User: The target is a DUF2017 domain-containing protein from Actinomycetota.

Its sequence is: MRTWTRKNSLGGLKLRSEMDAHEAAVLRSLVTSVSGLLEERAASAPTDELAALTGLRTGNSETPSDEVLARLLPDFQRPDPDKADSGDDTERGNVNSALRSLHEPDIIDDKLAAGSVILQTVPAEGGKVVLTPEQADAWLAGLNDVRLALGTNLGIDSDTPDEVDPDDPRAPHYDVYHWLTWMQDSLVQALIA

The starting minibinder is: MKEELIEEVIEFVKEKYKLFNVDIEEVRKKLEELKELDVKKVLQLIKVNPPTPYMVYDIIDQF

The predicted pose of the binder on its target:
């Protein structure tokens, strides 16, 4: 995959790169997988008759049990360090549930919309990719989601070493994670240049 | 100036996450450790991602 570049033309600013068919297929597969998880989470939201009567949209109040979904849709407030070990942080748990119920439907919609832009603009059999600034912003958001989802499945955190045992059956997946991290950095660099 | 970029990030975080208990001083300290270019990248990434406090810290920690 080529480094992202800026080009101004009569049609305005564009962000440009090029990828092969394998890179395009991997990116589509990852975006489709993340979008499927988010759609399943949205579909599991309970119906609230009072919210329906007022036109207020509400979603799930509980943190997702799925580790990838919990990473993509984290809690809205940090635990109070003074209460975290005691389990006595009921007030923050209630606030998190309320904020999640109120905001999660829109967060999921925004993530799905970003994924949709990637799927519409990724070259079907490889080749050139050309983005408007708005489409590039959607790519940044969607790449972050895919990178977080893959990183969670690989157990990547701040303590994870950069080098992986070449005999680890997950070694190719670490290469994809590093490729996604590089791609996001290359695109944001081109956008702010 | 890096300081102006840091204040721009702080004001954006305050407004976008005003209902969340983001530790603004922690965010400021983390941003002060970054290069000016990396603070600009953080600002762009925060603008495009849906907001929770953990995503702010994750974005900063990439750099």
């Amino acid at each position: 995959m080529r480094t992202w570049t800026r080009k101004n033309s009569l049609g305005g600013l564009k962000l440009r790169s090029e990828m092969d068919a394998h890179e395009a297929a991997v990116l589509r597969s990852l975006v489709t997988s993340v979008s499927g998880l988010l759609e399943e989470r949205a579909a599991s939201a309970p119906t609230d008759e009072l919210a329906a009567l007022t036109g207020l949209r509400t979603g799930n109040s509980e943190t997702p049990s799925d580790e990838v979904l919990a990473r993509l849709l984290p809690d809205f407030q940090r635990p109070d360090p003074d209460k975290a070990d005691s389990g006595d942080d009921t007030e923050r748990g209630n606030v998190n549930s309320a904020l999640r119920s109120l905001h999660e439907p829109d967060i999921i919609d925004d993530k799905l919309a970003a994924g949709s832009v990637i799927l519409q603009t990724v070259p079907a059999e490889g080749g050139k990719v050309v983005l408007t600034p708005e489409q590039a912003d959607a790519w940044l958001a969607g790449l972050n989601d895919v990178r977080l989802a893959l990183g969670t499945n690989l157990g990547i955190d701040s303590d994870t070493p950069d080098e992986v045992d070449p005999d680890d059956p997950r070694a190719p997946h670490y290469d994809v994670y590093h490729w996604l991290t590089w791609m996001q950095d290359s695109l944001v660099q081109a956008l702010i240049a | 100036m890096k300081e102006e970029l840091i204040e721009e990030v702080i004001e954006f975080v305050k407004e976008k996450y005003k209902l969340f208990n983001v530790d603004i001083e922690e965010v400021r300290k983390k941003l002060e450790e970054l290069k000016e270019l990396d603070v600009k990248k953080v600002l762009q990434l925060i603008k495009v991602n849906p907001p929770t406090p953990y995503m702010v810290y994750d974005i900063i920690d990439q750099f």

What is the site like?

Advisor: The target offers a hydrophobic helical patch of L140, V188, L191 and I192, bordered by D137, D185 and Q189. The site also takes in a loop from P74 to P79 and a helical stretch bearing I107 and D110. Every structure and binding effect described here is predicted, and none is measured.

User: What does P50L do? This binder loop proline rests against the target's K111.

Advisor: By the model, the mutant is about as likely to bind as the start, which remains the parent, meaning the best design so far. Leucine touches the target's D110 instead, apparently an even trade.

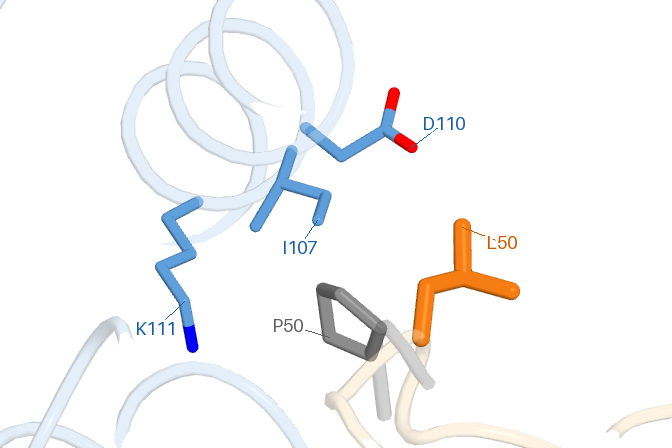
P50L is shown with target residues I107, D110 and K111, with the old side chain gray, the new one orange and the target's residues blue. Throughout, dashed lines are the polar contacts of just the one model drawn; the text goes by what most predictions agree on, which may be fewer bonds.

User: And K41M, in the binder's third helix? The lysine forms a salt bridge with target D185, hydrogen-bonds to Q189, and lies against V188, Q189 and I192.

Advisor: Binding is predicted to be less likely, so K41 stays. Methionine touches D185 and V188 but makes neither polar bond, and binder N49 loses contact with target N144. This acidic border probably favors a positive charge.

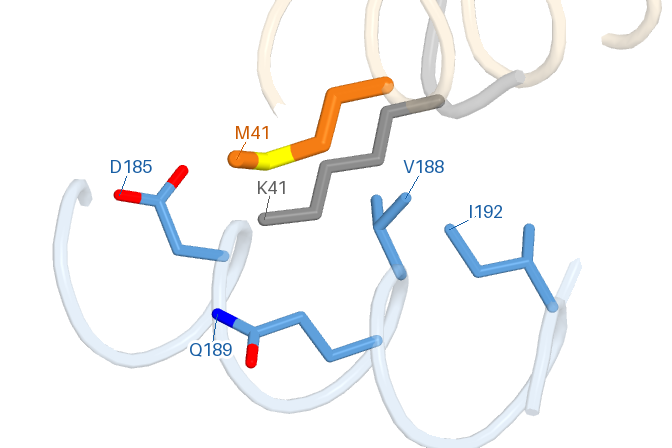
K41M is shown with target residues D185, V188, Q189 and I192.

User: What about Q44Y, on the same helix? The glutamine hydrogen-bonds to target D137 and touches V188 and I192.

Advisor: The model finds this mutant more likely to bind, and it becomes the parent. Tyrosine keeps those contacts and adds packing against D137, L140 and L191, while binder D58 gains contact with target L148. The ring probably covers the hydrophobic patch more fully while its hydroxyl satisfies the aspartate.

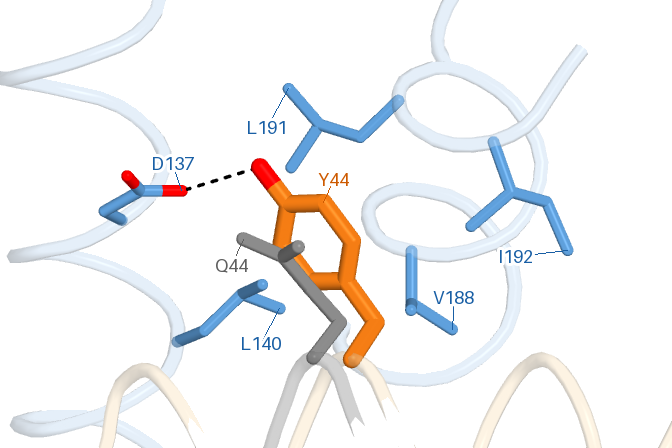
Q44Y appears among target residues D137, L140, V188, L191 and I192.

User: How does E26D/P53Y fare? In the binder's second helix, E26 forms a salt bridge with target R78, while loop residue P53 sits against target P74, D75 and F76.

Advisor: The predicted chance of binding hardly moves, and the parent stands. The shorter aspartate only grazes R78. Y53 trades the proline's contacts for packing and a hydrogen bond with R78, which binder Y54 and Y57 stop leaning on. Gains and losses may cancel.

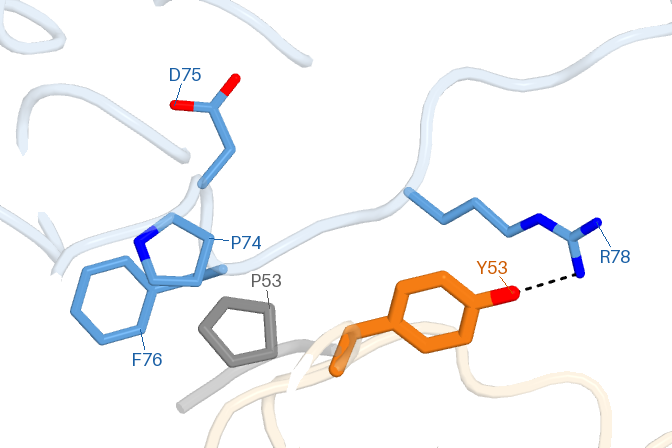
P53Y is drawn with target residues P74, D75, F76 and R78.

User: What of Y54D, in the binder's fourth helix? The tyrosine touches target P74 and R78 and hydrogen-bonds to the R78 backbone.

Advisor: It is about as likely to bind, by the model, and is not kept. Aspartate forms a salt bridge with R78, which may make up for the lost ring contacts.

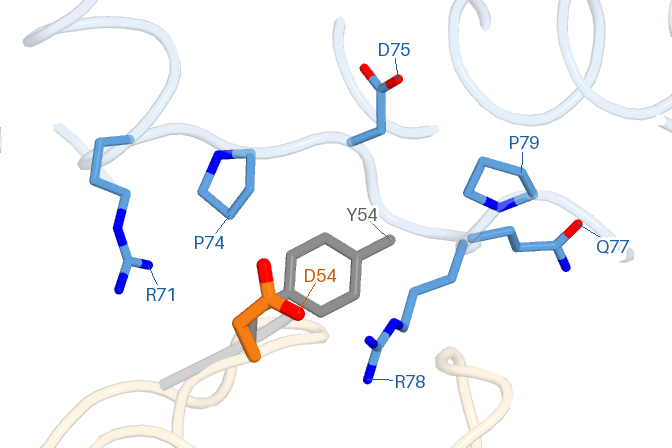
Y54D is shown with target R71 and loop residues including P74 and R78.

User: And N21M/F63L? Binder loop residue N21 touches target Q77 and R78 and hydrogen-bonds to the R78 backbone. The terminal F63 only brushes target D185.

Advisor: This pair is less likely to bind in the model and is dropped. M21 retains only Q77, L63 remains marginal, and binder K41 loses its hydrogen bond to target Q189. The missing hydrogen bonds are a plausible cause, though neither mutation is tested alone.

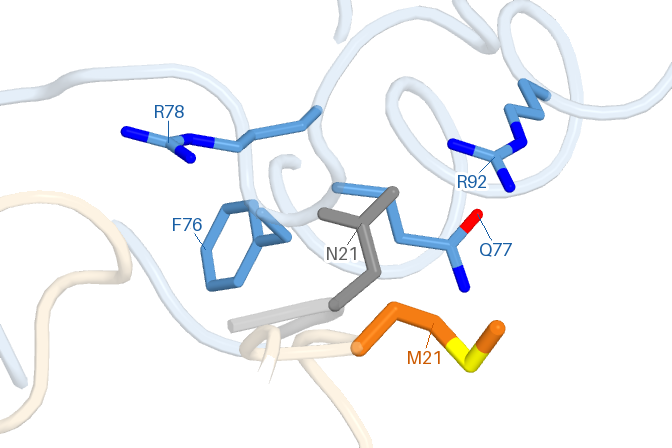
N21M appears with target residues F76, Q77, R78 and R92.

User: What happens with K40Y/L45V, both in the binder's third helix? K40 touches target I192, and L45 nestles against L140, Q184 and V188.

Advisor: The model rates it less likely to bind, so the parent stays. Y40 still meets I192, but V45 reaches only V188. Binder T52 also loses target P74, and binder D38 comes near the like-charged target D185. Valine may be too short for the patch, but the tyrosine could share the blame.

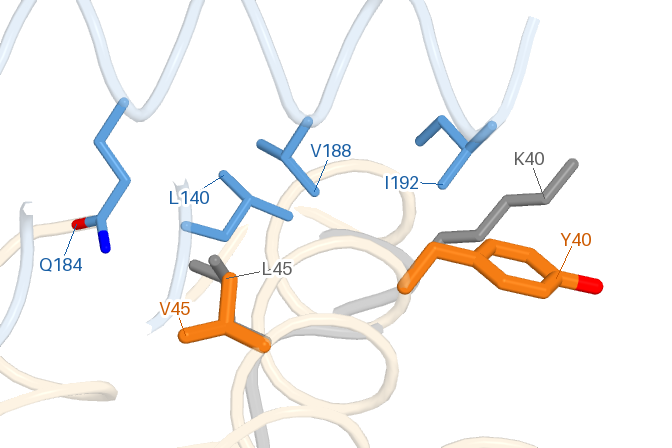
K40Y/L45V is drawn with target residues L140, Q184, V188 and I192.

User: How about L19K/E26D? Binder loop residue L19 leans on target H103, and E26 has its salt bridge to R78.

Advisor: Predicted binding is about as likely as before, and neither mutation is carried forward. K19 only skims the target, D26 has no steady contact, and binder Y57 comes off R78. Both mutants containing E26D lose the salt bridge without net harm, suggesting it is dispensable.

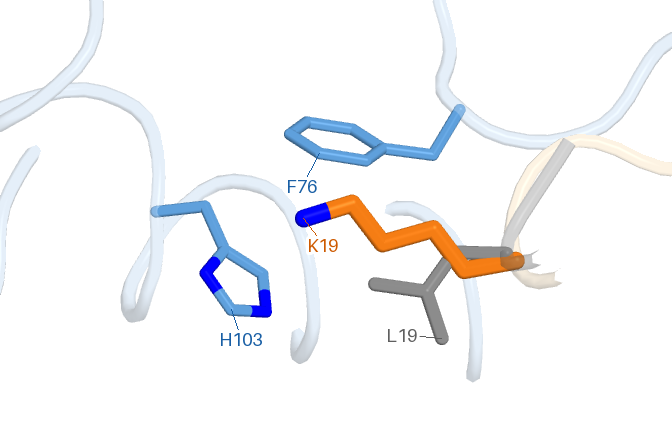
L19K is shown with target residues F76 and H103.

User: And L37N? This leucine in the binder's third helix scarcely reaches target Q189 and I192.

Advisor: By the model, the mutant is more likely to bind, so the parent now carries Q44Y/L37N. Asparagine hydrogen-bonds to Q189. A small amide probably suits this polar border better than a hydrophobic group with little to rest on.

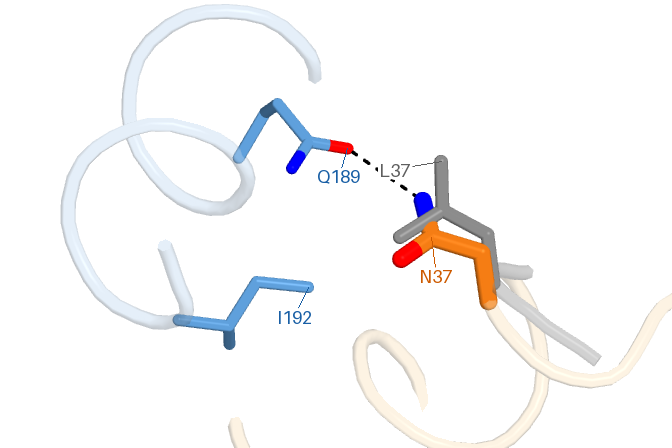
L37N appears with target residues Q189 and I192.

User: What does V48F do? The valine, at the end of that helix, sits against target D137 and L140.

Advisor: It makes the design far less likely to bind in the model, and V48 stays. Phenylalanine touches the same residues. Elsewhere, binder N21 loses its hold on target Q77 and R78, while binder F20 picks up Q77. The local contacts don't explain the drop, though the bulky ring may shift how the binder sits.

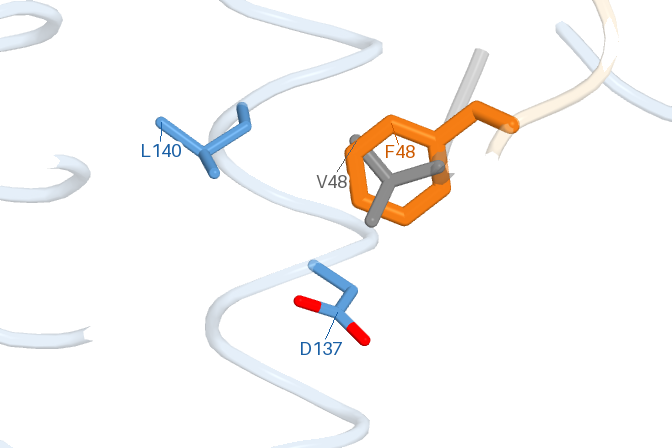
V48F is drawn with target residues D137 and L140.

User: And Y44K? The binder's tyrosine hydrogen-bonds to target D137 and covers L140, V188, L191 and I192.

Advisor: The prediction is that binding becomes less likely, so tyrosine is retained. Lysine makes a salt bridge with D137 and reaches the same hydrophobic residues, while binder P53 loses target P74. A thin, flexible chain probably fills this patch less well than a ring.

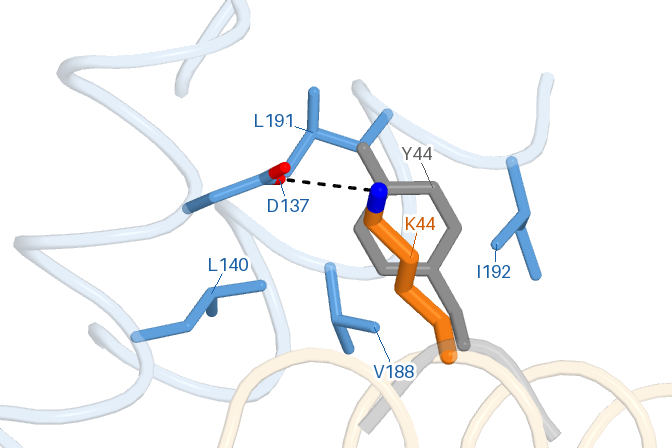
Y44K is shown among target residues D137, L140, V188, L191 and I192.

User: What about Y54N? The parent's tyrosine still lies against target P74 and R78, with a hydrogen bond to the R78 backbone.

Advisor: The modelled likelihood of binding is essentially unchanged, and the parent is kept. N54 makes only glancing contact, while binder Y57 gains a hydrogen bond to R78. Together with Y54D, this suggests the ring is not essential.

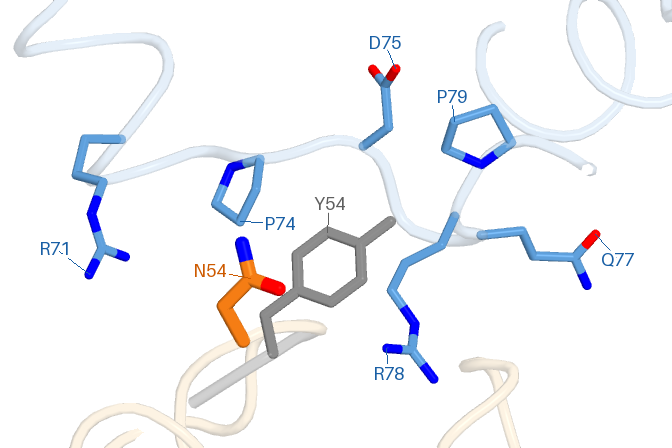
Y54N appears with target R71 and loop residues including P74 and R78.

User: How does Y44K/V48H fare? Binder Y44 spans the hydrophobic patch and bonds to target D137, while V48 touches D137 and L140.

Advisor: It is far less likely to bind, by the model, and is discarded. K44 forms a salt bridge with D137 and H48 hydrogen-bonds to it, but neither rests on L140. Since Y44K alone costs less, histidine appears to add to the damage, perhaps by leaving that leucine poorly covered.

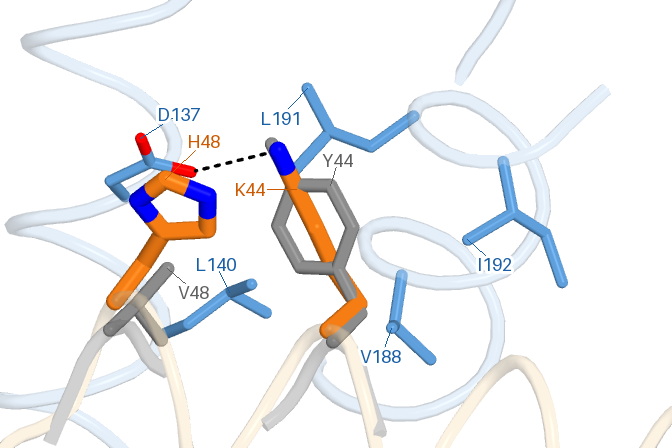
Y44K/V48H is drawn with target residues D137, L140, V188, L191 and I192.

User: And P50N? In the current parent, this proline just grazes target D110.

Advisor: The mutant comes out less likely to bind in the model, so it is not kept. Asparagine also hardly meets D110, and binder P53 loses target D75. The contacts explain little, but since leucine is tolerated, polarity may matter more than the loss of proline's rigidity.

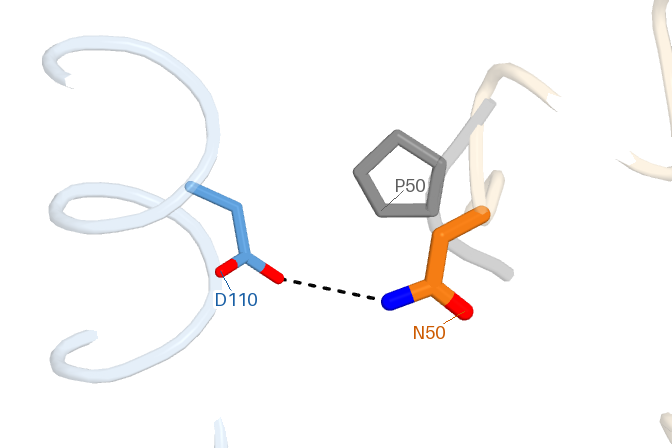
P50N is shown with target residue D110.

User: What of P50V/P53T? In this binder loop, P50 has that faint contact with D110, and P53 lies against target P74, D75 and F76.

Advisor: The model makes this one more likely to bind, and both mutations join the parent. V50 settles against target I107 and D110. T53 touches P74, F76 and R78 and hydrogen-bonds to the backbone of D75 and F76, which proline cannot do. The nonpolar packing, the new bonds or both could account for the gain.

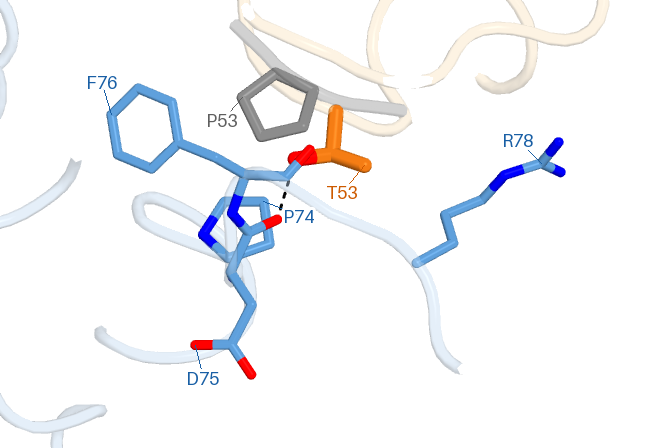
P53T appears with target residues P74, D75, F76 and R78.

User: And N37S/V50Q? Binder N37 hydrogen-bonds to target Q189, and V50 rests on I107 and D110.

Advisor: Binding is far less likely by the model, and the parent stands. S37 loses the Q189 bond. Q50 keeps the valine's contacts and adds hydrogen bonds to D110 and the I107 backbone, yet binder N49 loses its bond to target N144, and T53 its packing against F76. Serine may be too short, and glutamine may disturb the binder loop, but their effects cannot be separated.

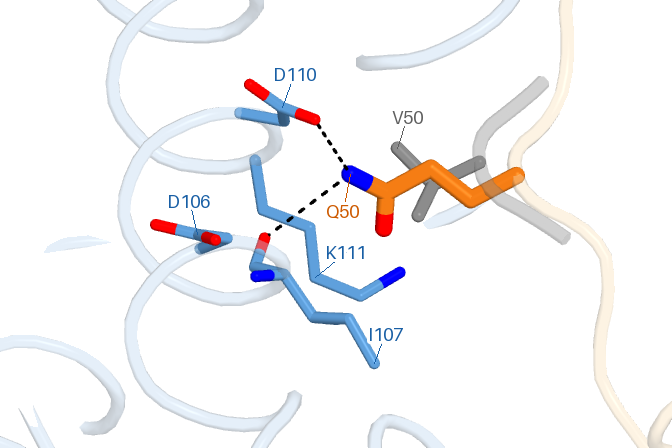
V50Q is drawn with target residues D106, I107, D110 and K111.

User: Which design is best overall?

Advisor: It is L37N/Q44Y/P50V/P53T, which by the model is far more likely to bind than the start and has a confidently predicted interface.

Its sequence is: MKEELIEEVIEFVKEKYKLFNVDIEEVRKKLEELKENDVKKVLYLIKVNVPTTYMVYDIIDQF

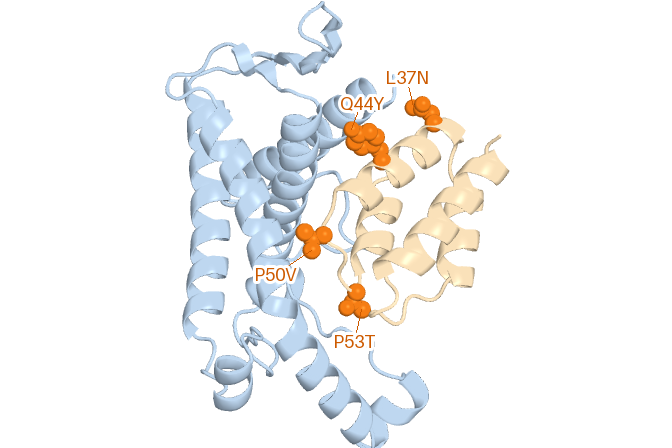
The whole complex shows the target in pale blue and the binder in pale orange, with the L37N/Q44Y/P50V/P53T side chains as orange spheres.

User: So what does this target want from a binder?

Advisor: The predictions favor a helix fitted closely to the target's hydrophobic patch, with tyrosine at binder position 44, a compact valine at 48 and probably leucine at 45. At the border, they favor binder K41 pairing with target D185 and binder N37 bonding to Q189.

In the binder's loops, they favor nonpolar V50 beside target I107 together with T53 bonding to the target's loop backbone, and probably N21 bonding to the R78 backbone. Binder positions 19, 26 and 54 appear more forgiving.

They disfavor large rings at binder position 48, lysine in place of Y44, removing the charge at 41 and, less certainly, polar amides at 50. A new salt bridge or hydrogen bond does not reliably improve predicted binding, especially when it costs close packing on the patch.